Biochemist: A leucine on one of the target's helices, next to a strand with backbone groups free for pairing, marks this site on a Streptococcus universal stress protein. The partner is a 71-residue minibinder.

The target sequence is: MTQQKYENIMVAVDGSREAELAFEKGVNVALRNASRLTIAHVIDTRALQSVSTFDAEVYEDLQEEAQKLMTEYKEKAQKAGVKYVDVVIELGNPKTLLSTDIPDEHKVDLIMVGATGLNAFERLLVGSSSEYILRHAKVDLLVVRDKEKTF

The starting binder is: SEEDKRARILLQLAFKYNDNPKGGPYIVIIKRTPESKGKFIIEVSEEKAEKLKKELEELGFPFEVRKEFLN

Predicted starting complex, target first:
């Protein structure tokens, strides 16, 4: 079989340390594959919908903070030498957005996520989002862990 | 379900073996399910790749080992 070459790699980020590690690995994988890098962040609106009021100023603040975070990631990836960097901010359900919607729209062929999206509290790495992505993604998946954490 | 058990095992293997944050010389490619079009990728050092291969063989999970680098 020929060696797999990825053309557009997606890294899901949320500002956590584990997402930062996934981003760093994603940059290195993108460089090795000479691929595009799509940096994705999902604002999970399910928690916001459980409150009776949804303040527009809170919504705008969340989007502004997400934009600042994503600009920083984009600049880091460009400085590292990745030629084509896209940033994606979506509101909604991380499970479906990360596993299918964003990858389909952006023609992603590899999804990368950090261990925090995998519910590391139980050391099972099986949580609602990570298990969903592993079962339902149509493309390849790589999970990045913090080496210093153990079972 | 059996699919849930397989997913959990694959995630545990990634947690145990994926120890190269900058990337390693080897990737191990595992089918996520028999019906899945996508693969589960674990990047490993050469030493860890041999241990992972033995565990996958014992589990009966089909896998492939390749060098990751595009030189």
């Amino acid at each position: 079989m020929t060696q797999q070459k990825y053309e557009n790699i997606m890294v899901a980020v949320d500002g956590s340390r584990e997402a930062e590690l996934a981003f760093e690995k994603g940059v290195n994988v993108a460089l090795r594959n000479a691929s595009r890098l799509t940096i994705a962040h999902v604002i999970d609106t399910r928690a916001l919908q459980s409150v009776s009021t949804f303040d527009a100023e809170v919504y705008e603040d969340l989007q502004e903070e997400a934009q600042k975070l994503m600009t920083e990631y984009k600049e880091k990836a460009q400085k590292a030498g990745v030629k084509y960097v896209d940033v994606v901010i979506e509101l909604g359900n991380p499970k479906t957005l990360l596993s299918t919607d964003i990858p389909d729209e952006h023609k992603v062929d590899l999804i990368m996520v950090g261990a925090t999206g995998l519910n590391a509290f139980e050391r099972l790495l099986v949580g609602s989002s990570s298990e969903y992505i592993l079962r339902h993604a149509k493309v390849d998946l790589l999970v990045v862990r913090d080496k210093e954490k153990t079972f | 379900s059996e699919e849930d058990k397989r997913a959990r095992i694959l995630l545990q293997l990634a947690f145990k073996y994926n120890d190269n944050p900058k990337g390693g010389p080897y990737i191990v490619i595992i089918k996520r399910t028999p019906e899945s079009k996508g693969k589960f990728i674990i990047e490993v050092s050469e030493e860890k790749a041999e241990k992972l291969k033995k565990e996958l063989e014992e589990l009966g999970f089909p896998f492939e080992v390749r060098k990751e680098f595009l030189n």

How do they meet?

Structural biologist: The binder's first helix and its Phe40 gather around that leucine, target Leu134. Its second strand pairs with the target strand at Leu141, and its loops reach to either side. All the structures and outcomes here come from computation, so they are plausible predictions that remain unverified.

Biochemist: Taking the starting binder as the working design, what do Pro21Tyr and Gly38Lys do?

Structural biologist: The pair is predicted to destabilize the complex. Both sit in loops at the rim. Tyr21 loses the proline's faint contact with target Lys25, while Lys38 settles against target Lys138. Neighboring positive charges may be unfavorable, and replacing proline or glycine can disturb a loop's shape.

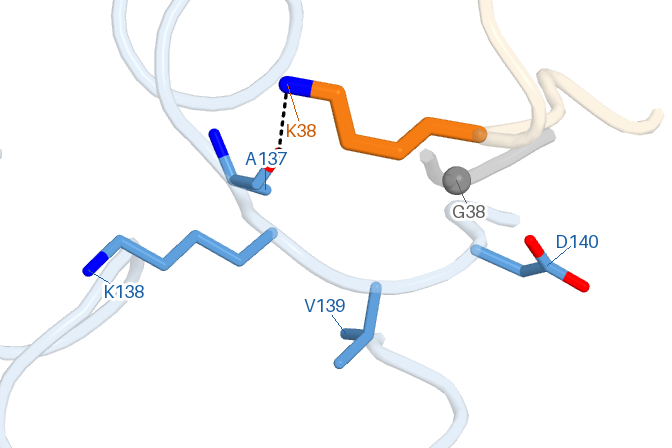
Gly38Lys near target Lys138 and Asp140, with the old side chain gray, the new one orange and target residues blue. These views use one predicted model apiece and draw its polar contacts as dashes; the discussion ignores those that don't recur across predictions.

Biochemist: What about Arg32Pro with Lys39Phe?

Structural biologist: This mutant is also predicted to destabilize the complex. The binder's loop residue Arg32 hydrogen-bonds to the backbone of target Leu134, Ala137 and Val139, which proline cannot do. Phe39 preserves the strand pairing and leans on target Asp140, so the lost arginine seems the likelier cause.

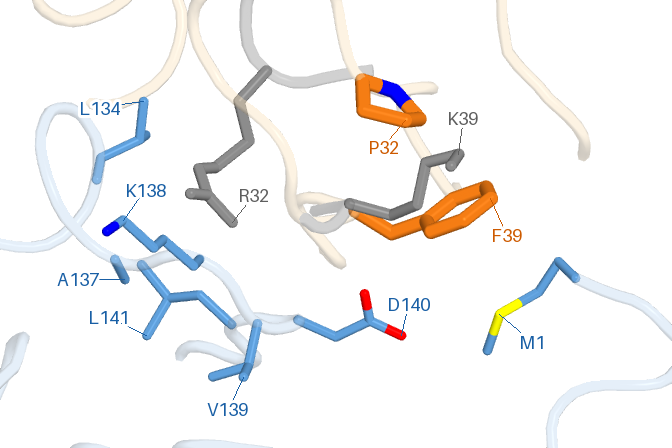
Lys39Phe and Arg32Pro with target Leu134, Ala137, Val139, Asp140 and Leu141.

Biochemist: And Phe15Leu, Arg32Trp, Lys37Asp and Ile41Asp together?

Structural biologist: They are predicted to destabilize the complex, and the binder sits differently. In the first helix, Leu15 loses the ring's contacts with target Lys149 and Phe151. Trp32 touches target Leu134 but forms none of arginine's hydrogen bonds. Asp41 gains a hydrogen bond to target Tyr6, yet brings negative charge close to target Asp140. Position 37 remains marginal.

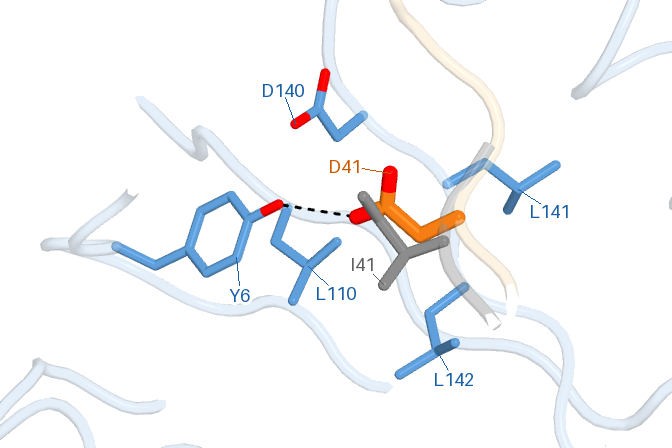
Ile41Asp among target Tyr6, Asp140, Leu141 and Leu142.

Biochemist: What happens with Phe40Trp alone?

Structural biologist: It is predicted to destabilize the complex. From the second strand, either ring meets target Leu134, Leu141 and Val143. With tryptophan, though, binder Leu10 loses target Leu134, and binder Arg32 loses its bond to target Val139, despite a new salt bridge nearby. The larger ring probably crowds its neighbors.

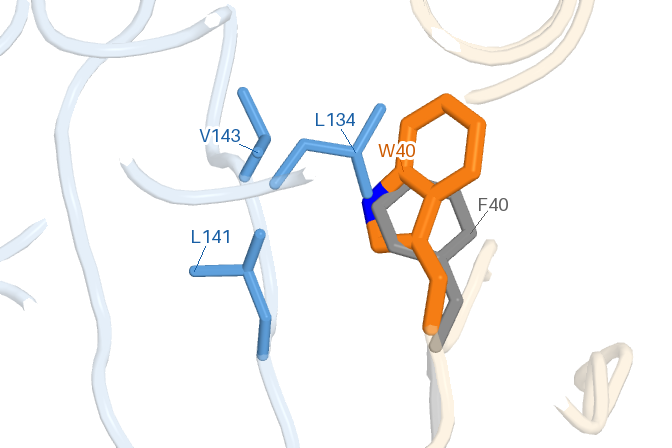
Phe40Trp against target Leu134, Leu141 and Val143.

Biochemist: And Arg66Val?

Structural biologist: That change is predicted to stabilize the complex, and it enters the working design. On the binder's third strand, a hydrogen bond to the backbone of target Thr2 gives way to nonpolar contact with target Met1. Valine suits strands, which may matter as much as touching a probably mobile chain end.

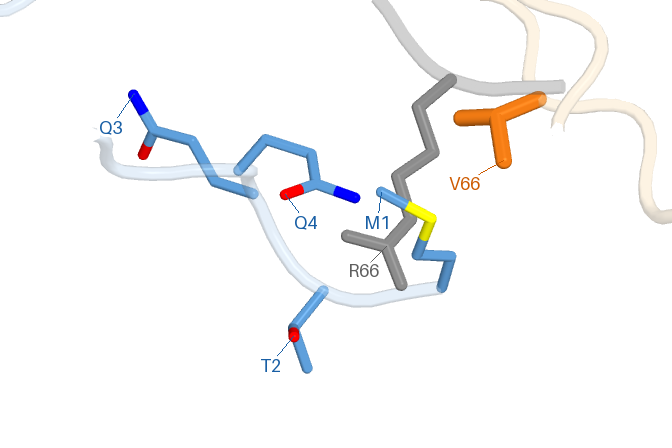
Arg66Val beside target Met1, Thr2, Gln3 and Gln4.

Biochemist: What does Glu68Pro do nearby?

Structural biologist: It is predicted to destabilize the complex. This loop position merely trades a glancing contact with target Gln3 for one with target Arg32. However, the binder repositions, with its Leu11 leaving target Ser130 and its Phe15 leaving target Ala115. The cost appears indirect.

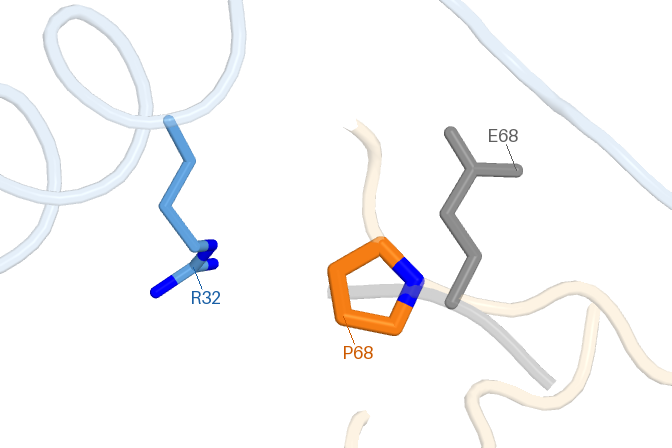
Glu68Pro near target Arg32, with the old binder overlaid on the new pose.

Biochemist: How about Arg8Gln, Asp19Pro, Lys39Thr and Phe40Tyr?

Structural biologist: The set is predicted to destabilize the complex severely, leaving no reliable placement for the binder. New contacts therefore cannot be read. Removing Arg8 from the first helix sacrifices a salt bridge to target Glu131, and Tyr40 would bring a hydroxyl to a hydrophobic patch, but no single change can be blamed.

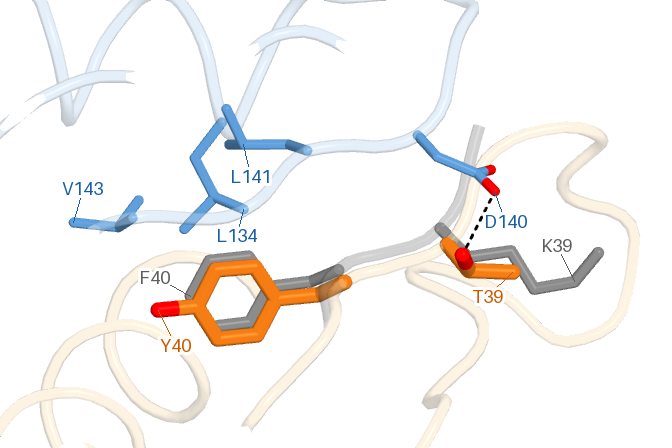
Phe40Tyr and Lys39Thr with target Leu134, Asp140, Leu141 and Val143.

Biochemist: What of Leu11Tyr, Lys37Arg and Glu68Arg?

Structural biologist: Together they are predicted to destabilize the complex greatly. Binder Leu11 nestles against target Ser130, Glu131 and Leu134, whereas tyrosine retains only Ser130. The two loop positions contribute little contact before or after, so I suspect the ring fits poorly between the helices.

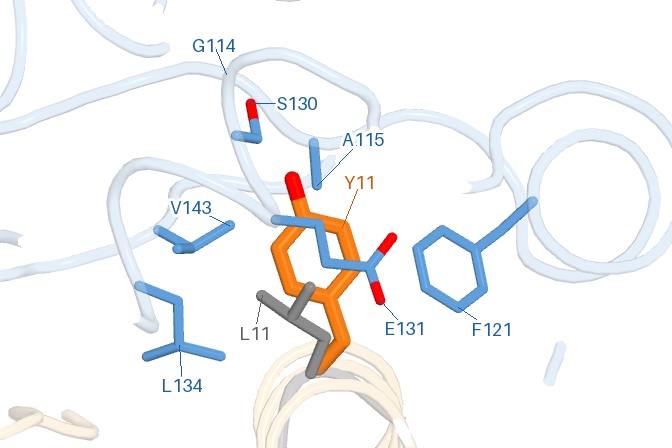
Leu11Tyr near target Ser130, Glu131, Leu134 and Val143.

Biochemist: And Leu11Asn with Glu43Gln?

Structural biologist: This mutant is predicted to destabilize the complex. Asn11 hydrogen-bonds to target Ser130 but, like tyrosine, abandons target Leu134. On the second strand, Gln43 reduces a salt bridge with target Lys25 to a neutral hydrogen bond and loses target Leu142. The new polar contacts apparently do not repay those losses.

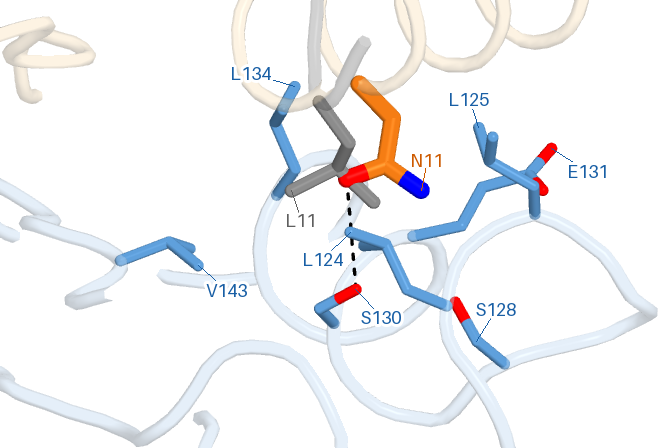
Leu11Asn near target Ser130, Glu131 and Leu134.

Biochemist: What follows from Glu3Asp, Arg8Gln, Phe40Gly and Glu68Pro?

Structural biologist: They are predicted to destabilize the complex sharply, with the binder displaced. Glycine leaves target Leu134, Leu141 and Val143 without their covering ring. In the first helix, the shorter Asp3 hardly reaches target Arg135, and Gln8 cannot form the salt bridge to target Glu131. Pro68 was already unfavorable alone, so the blame may be shared.

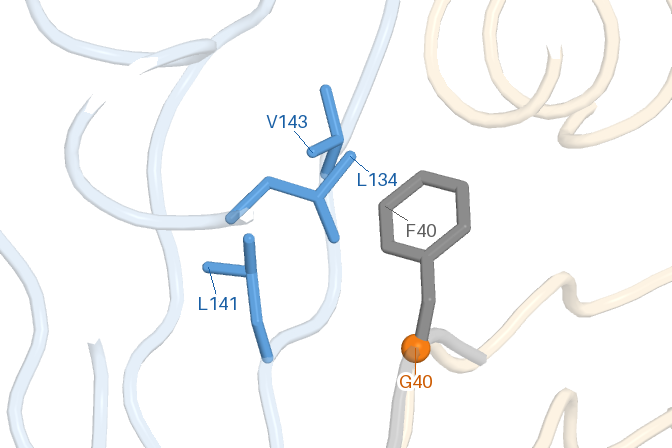
Phe40Gly opposite target Leu134, Leu141 and Val143.

Biochemist: What about Phe15Trp, Ile29Arg and Phe69Tyr?

Structural biologist: These are predicted to stabilize the complex, and all are carried forward. Trp15 keeps target Phe151 and the backbone bond to target Arg145, while exchanging target Ala115 for contact with Leu118 and Arg145. Arg29, on the first strand, adds a salt bridge to target Asp140. Tyr69 only grazes target Arg32, though binder Leu70 now meets target Tyr6. Any of these could contribute.

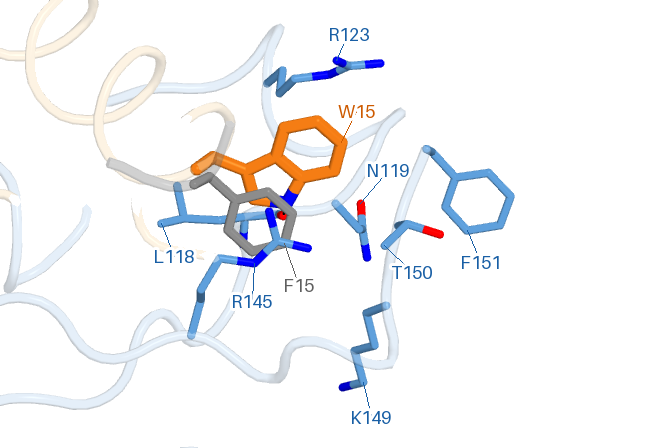
Phe15Trp among target Leu118, Arg145, Lys149 and Phe151.

Biochemist: And Asn18Gln with Arg32Lys?

Structural biologist: The pair is predicted to stabilize the complex and joins the working design. Binder Lys32 still touches target Leu134 and bonds to the backbone of target Ala137 and Val139, so either long, positive side chain seems to suit these carbonyls. Loop residue 18 swaps a bond to target Val143 for one from its own backbone to target Lys147. Binder Asn20 and Pro21 also gain hydrogen bonds, suggesting a better-seated loop.

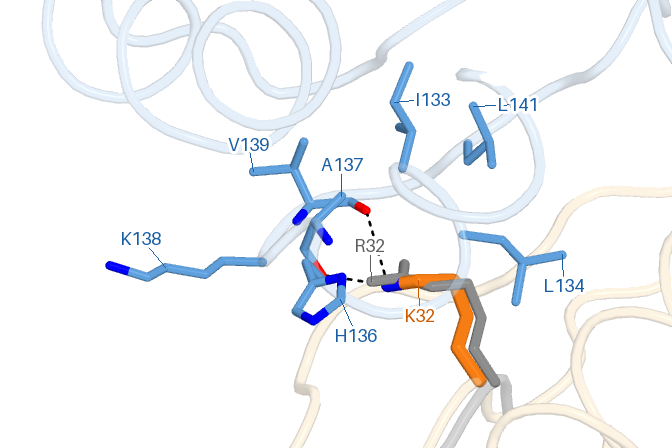
Arg32Lys beside target Leu134, Ala137 and Val139.

Biochemist: What does Glu68Pro do in this background?

Structural biologist: It is predicted to leave the complex about as stable as before, and it is not kept. Proline loosens the contact with target Gln3. Elsewhere, binder Leu11 gains target Val143 while binder Trp15 loses target Leu118, among other trades. The binder stays in place this time, so the effect seems to depend on context.

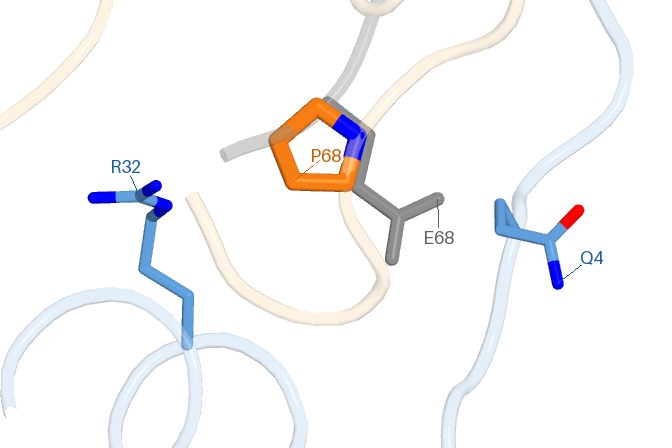
Glu68Pro near target Gln4 and Arg32, with the old binder superimposed on the new pose.

Biochemist: How do Arg8Gln, Lys37Asn, Glu43Ala and Tyr69Ala fare?

Structural biologist: They are predicted to destabilize the complex heavily. The salt bridges to target Glu131 and Lys25 both disappear. The binder moves, letting Asn37 bond to the backbone of target Leu134 and Ala137, and Ala69 to that of target Gln4, but binder Leu10 comes off target Leu134. Fresh hydrogen bonds need not mean a better fit.

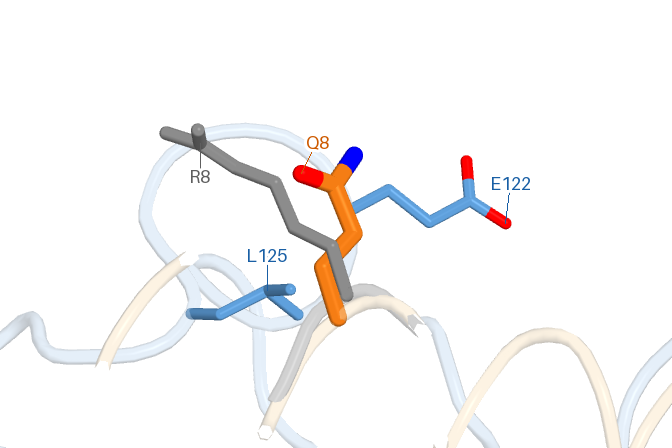
Arg8Gln near target Glu122 and Leu125, with the old binder laid over the new pose.

Biochemist: And Gln12Arg, Ile41Met, Glu43Gln and Glu68Val?

Structural biologist: This mutant too is predicted to destabilize the complex strongly. Met41 maintains the strand pairing but trades isoleucine's side-chain contacts with target Leu141 and Leu142 for target Tyr6. Gln43 again gives up the charge pairing with target Lys25. Arg12 only brushes the target, and Val68 loses target Gln3. The second strand's losses look the likeliest cause.

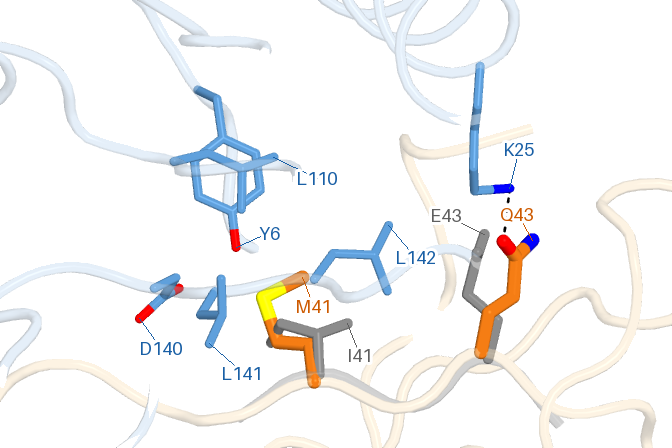
Ile41Met and Glu43Gln with target Tyr6, Lys25, Asp140 and Leu142.

Biochemist: What about Asp19Asn, Arg29Tyr, Pro34Glu and Lys53Glu?

Structural biologist: They are predicted to stabilize the complex, and the working design takes them all. The contacts do not readily explain it. Asn19 and Tyr29 forfeit salt bridges to target Lys147 and Asp140, while Glu34 in a loop and Glu53 in the second helix make no lasting target contact. Binder Gln18 does gain a bond to the backbone of target Val143.

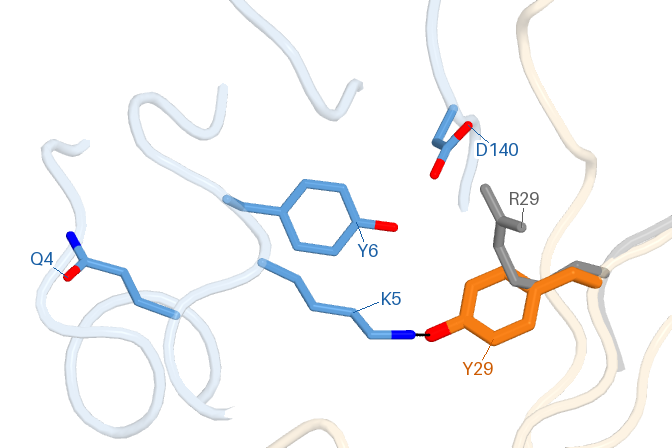
Arg29Tyr near target Lys5, Tyr6 and Asp140.

Biochemist: What happens with Arg8Lys, Lys32Asp and Glu68Pro?

Structural biologist: The combination is predicted to destabilize the complex markedly. Binder Asp32 loses lysine's hold on the backbone of target Ala137 and Val139, as expected for a short acid facing carbonyls. Lys8 remains positive but leaves target Glu131 for Val126. Pro68 stays clear of the target, and the binder shifts, losing bonds from its Gln18 and Asn20.

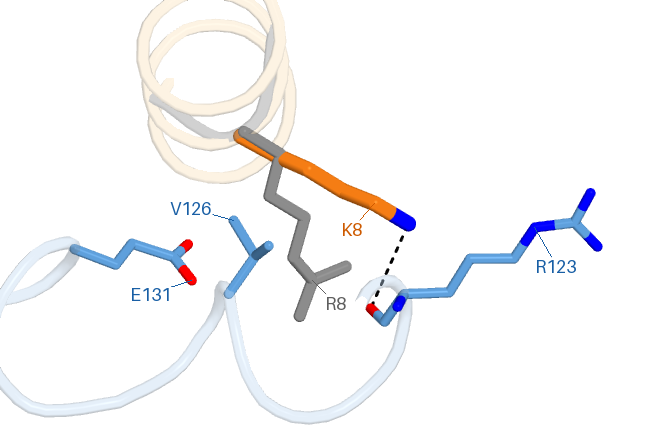
Arg8Lys with target Arg123, Val126 and Glu131.

Biochemist: And Glu3Asp, Gly23Gln, Lys39Ala and Leu70Ile?

Structural biologist: They are predicted to destabilize the complex substantially, and the binder reorients. Asp3 loses the salt bridge to target Arg135, loop residue Ile70 loses target Tyr6 and Val29, and Gln23 drifts from target Lys25. Ala39 keeps its bonds to target Asp140 and Leu141, since they come from its backbone, though binder Gly38 no longer pairs with target Lys138.

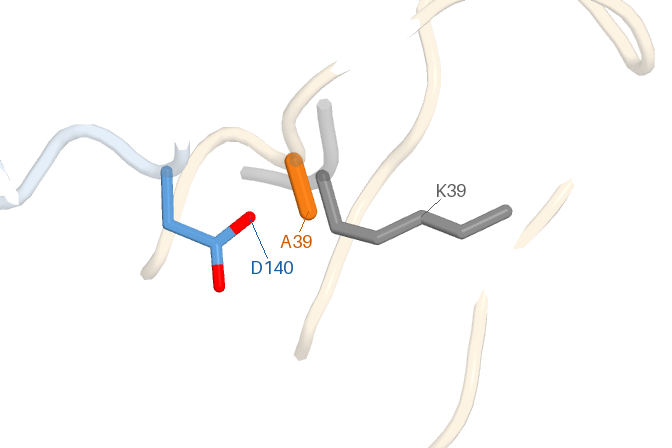
Lys39Ala beside target Asp140.

Biochemist: Which design comes out best overall?

Structural biologist: The one carrying Phe15Trp, Asn18Gln, Asp19Asn, Ile29Tyr, Arg32Lys, Pro34Glu, Lys53Glu, Arg66Val and Phe69Tyr. These changes are predicted to stabilize the complex greatly relative to the start, and the modelled interface is confident.

Its sequence is: SEEDKRARILLQLAWKYQNNPKGGPYIVYIKKTEESKGKFIIEVSEEKAEKLEKELEELGFPFEVVKEYLN

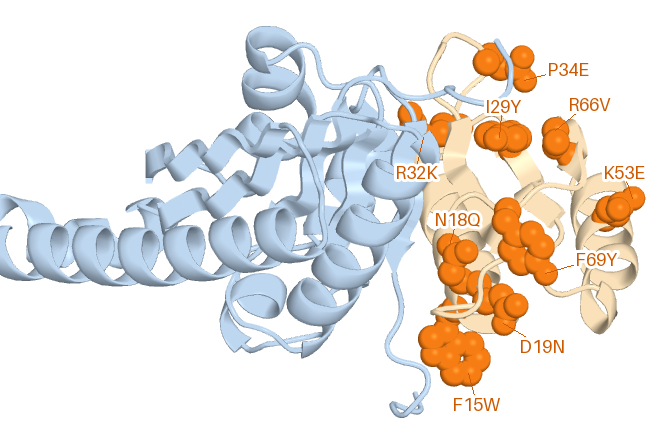
The whole final complex, with the target pale blue, the binder pale orange and side chains that differ from the start as orange spheres.

Biochemist: So what does this target want from a binder?

Structural biologist: The predictions favor hydrophobic cover for target Leu134, Leu141 and Val143, supplied by binder Leu10, Leu11 and Phe40. Beside that, binder residues 38 to 41 pair with the target backbone, with isoleucine at 41 covering target Leu142. Binder position 32 suits lysine or arginine, donating hydrogen bonds to the target backbone, and position 15 suits a large aromatic against target Arg145 and Phe151.

Around this core, they favor binder Glu3 and Asp4 facing target Arg135, binder Arg8 facing target Glu131, and binder Glu43 facing target Lys25. Binder Gln18, Asn20, Val66 and Leu70 fill out the edges, while salt bridges from positions 19 and 29 appear dispensable.

They disfavor resizing Phe40, a polar or bulky residue at 11, proline, tryptophan or aspartate at 32, and shortening or neutralizing the side chains that pair with target Arg135, Glu131 and Lys25. Most of those changes came in groups, so the warnings are inferences, with Phe40Trp the one seen in isolation.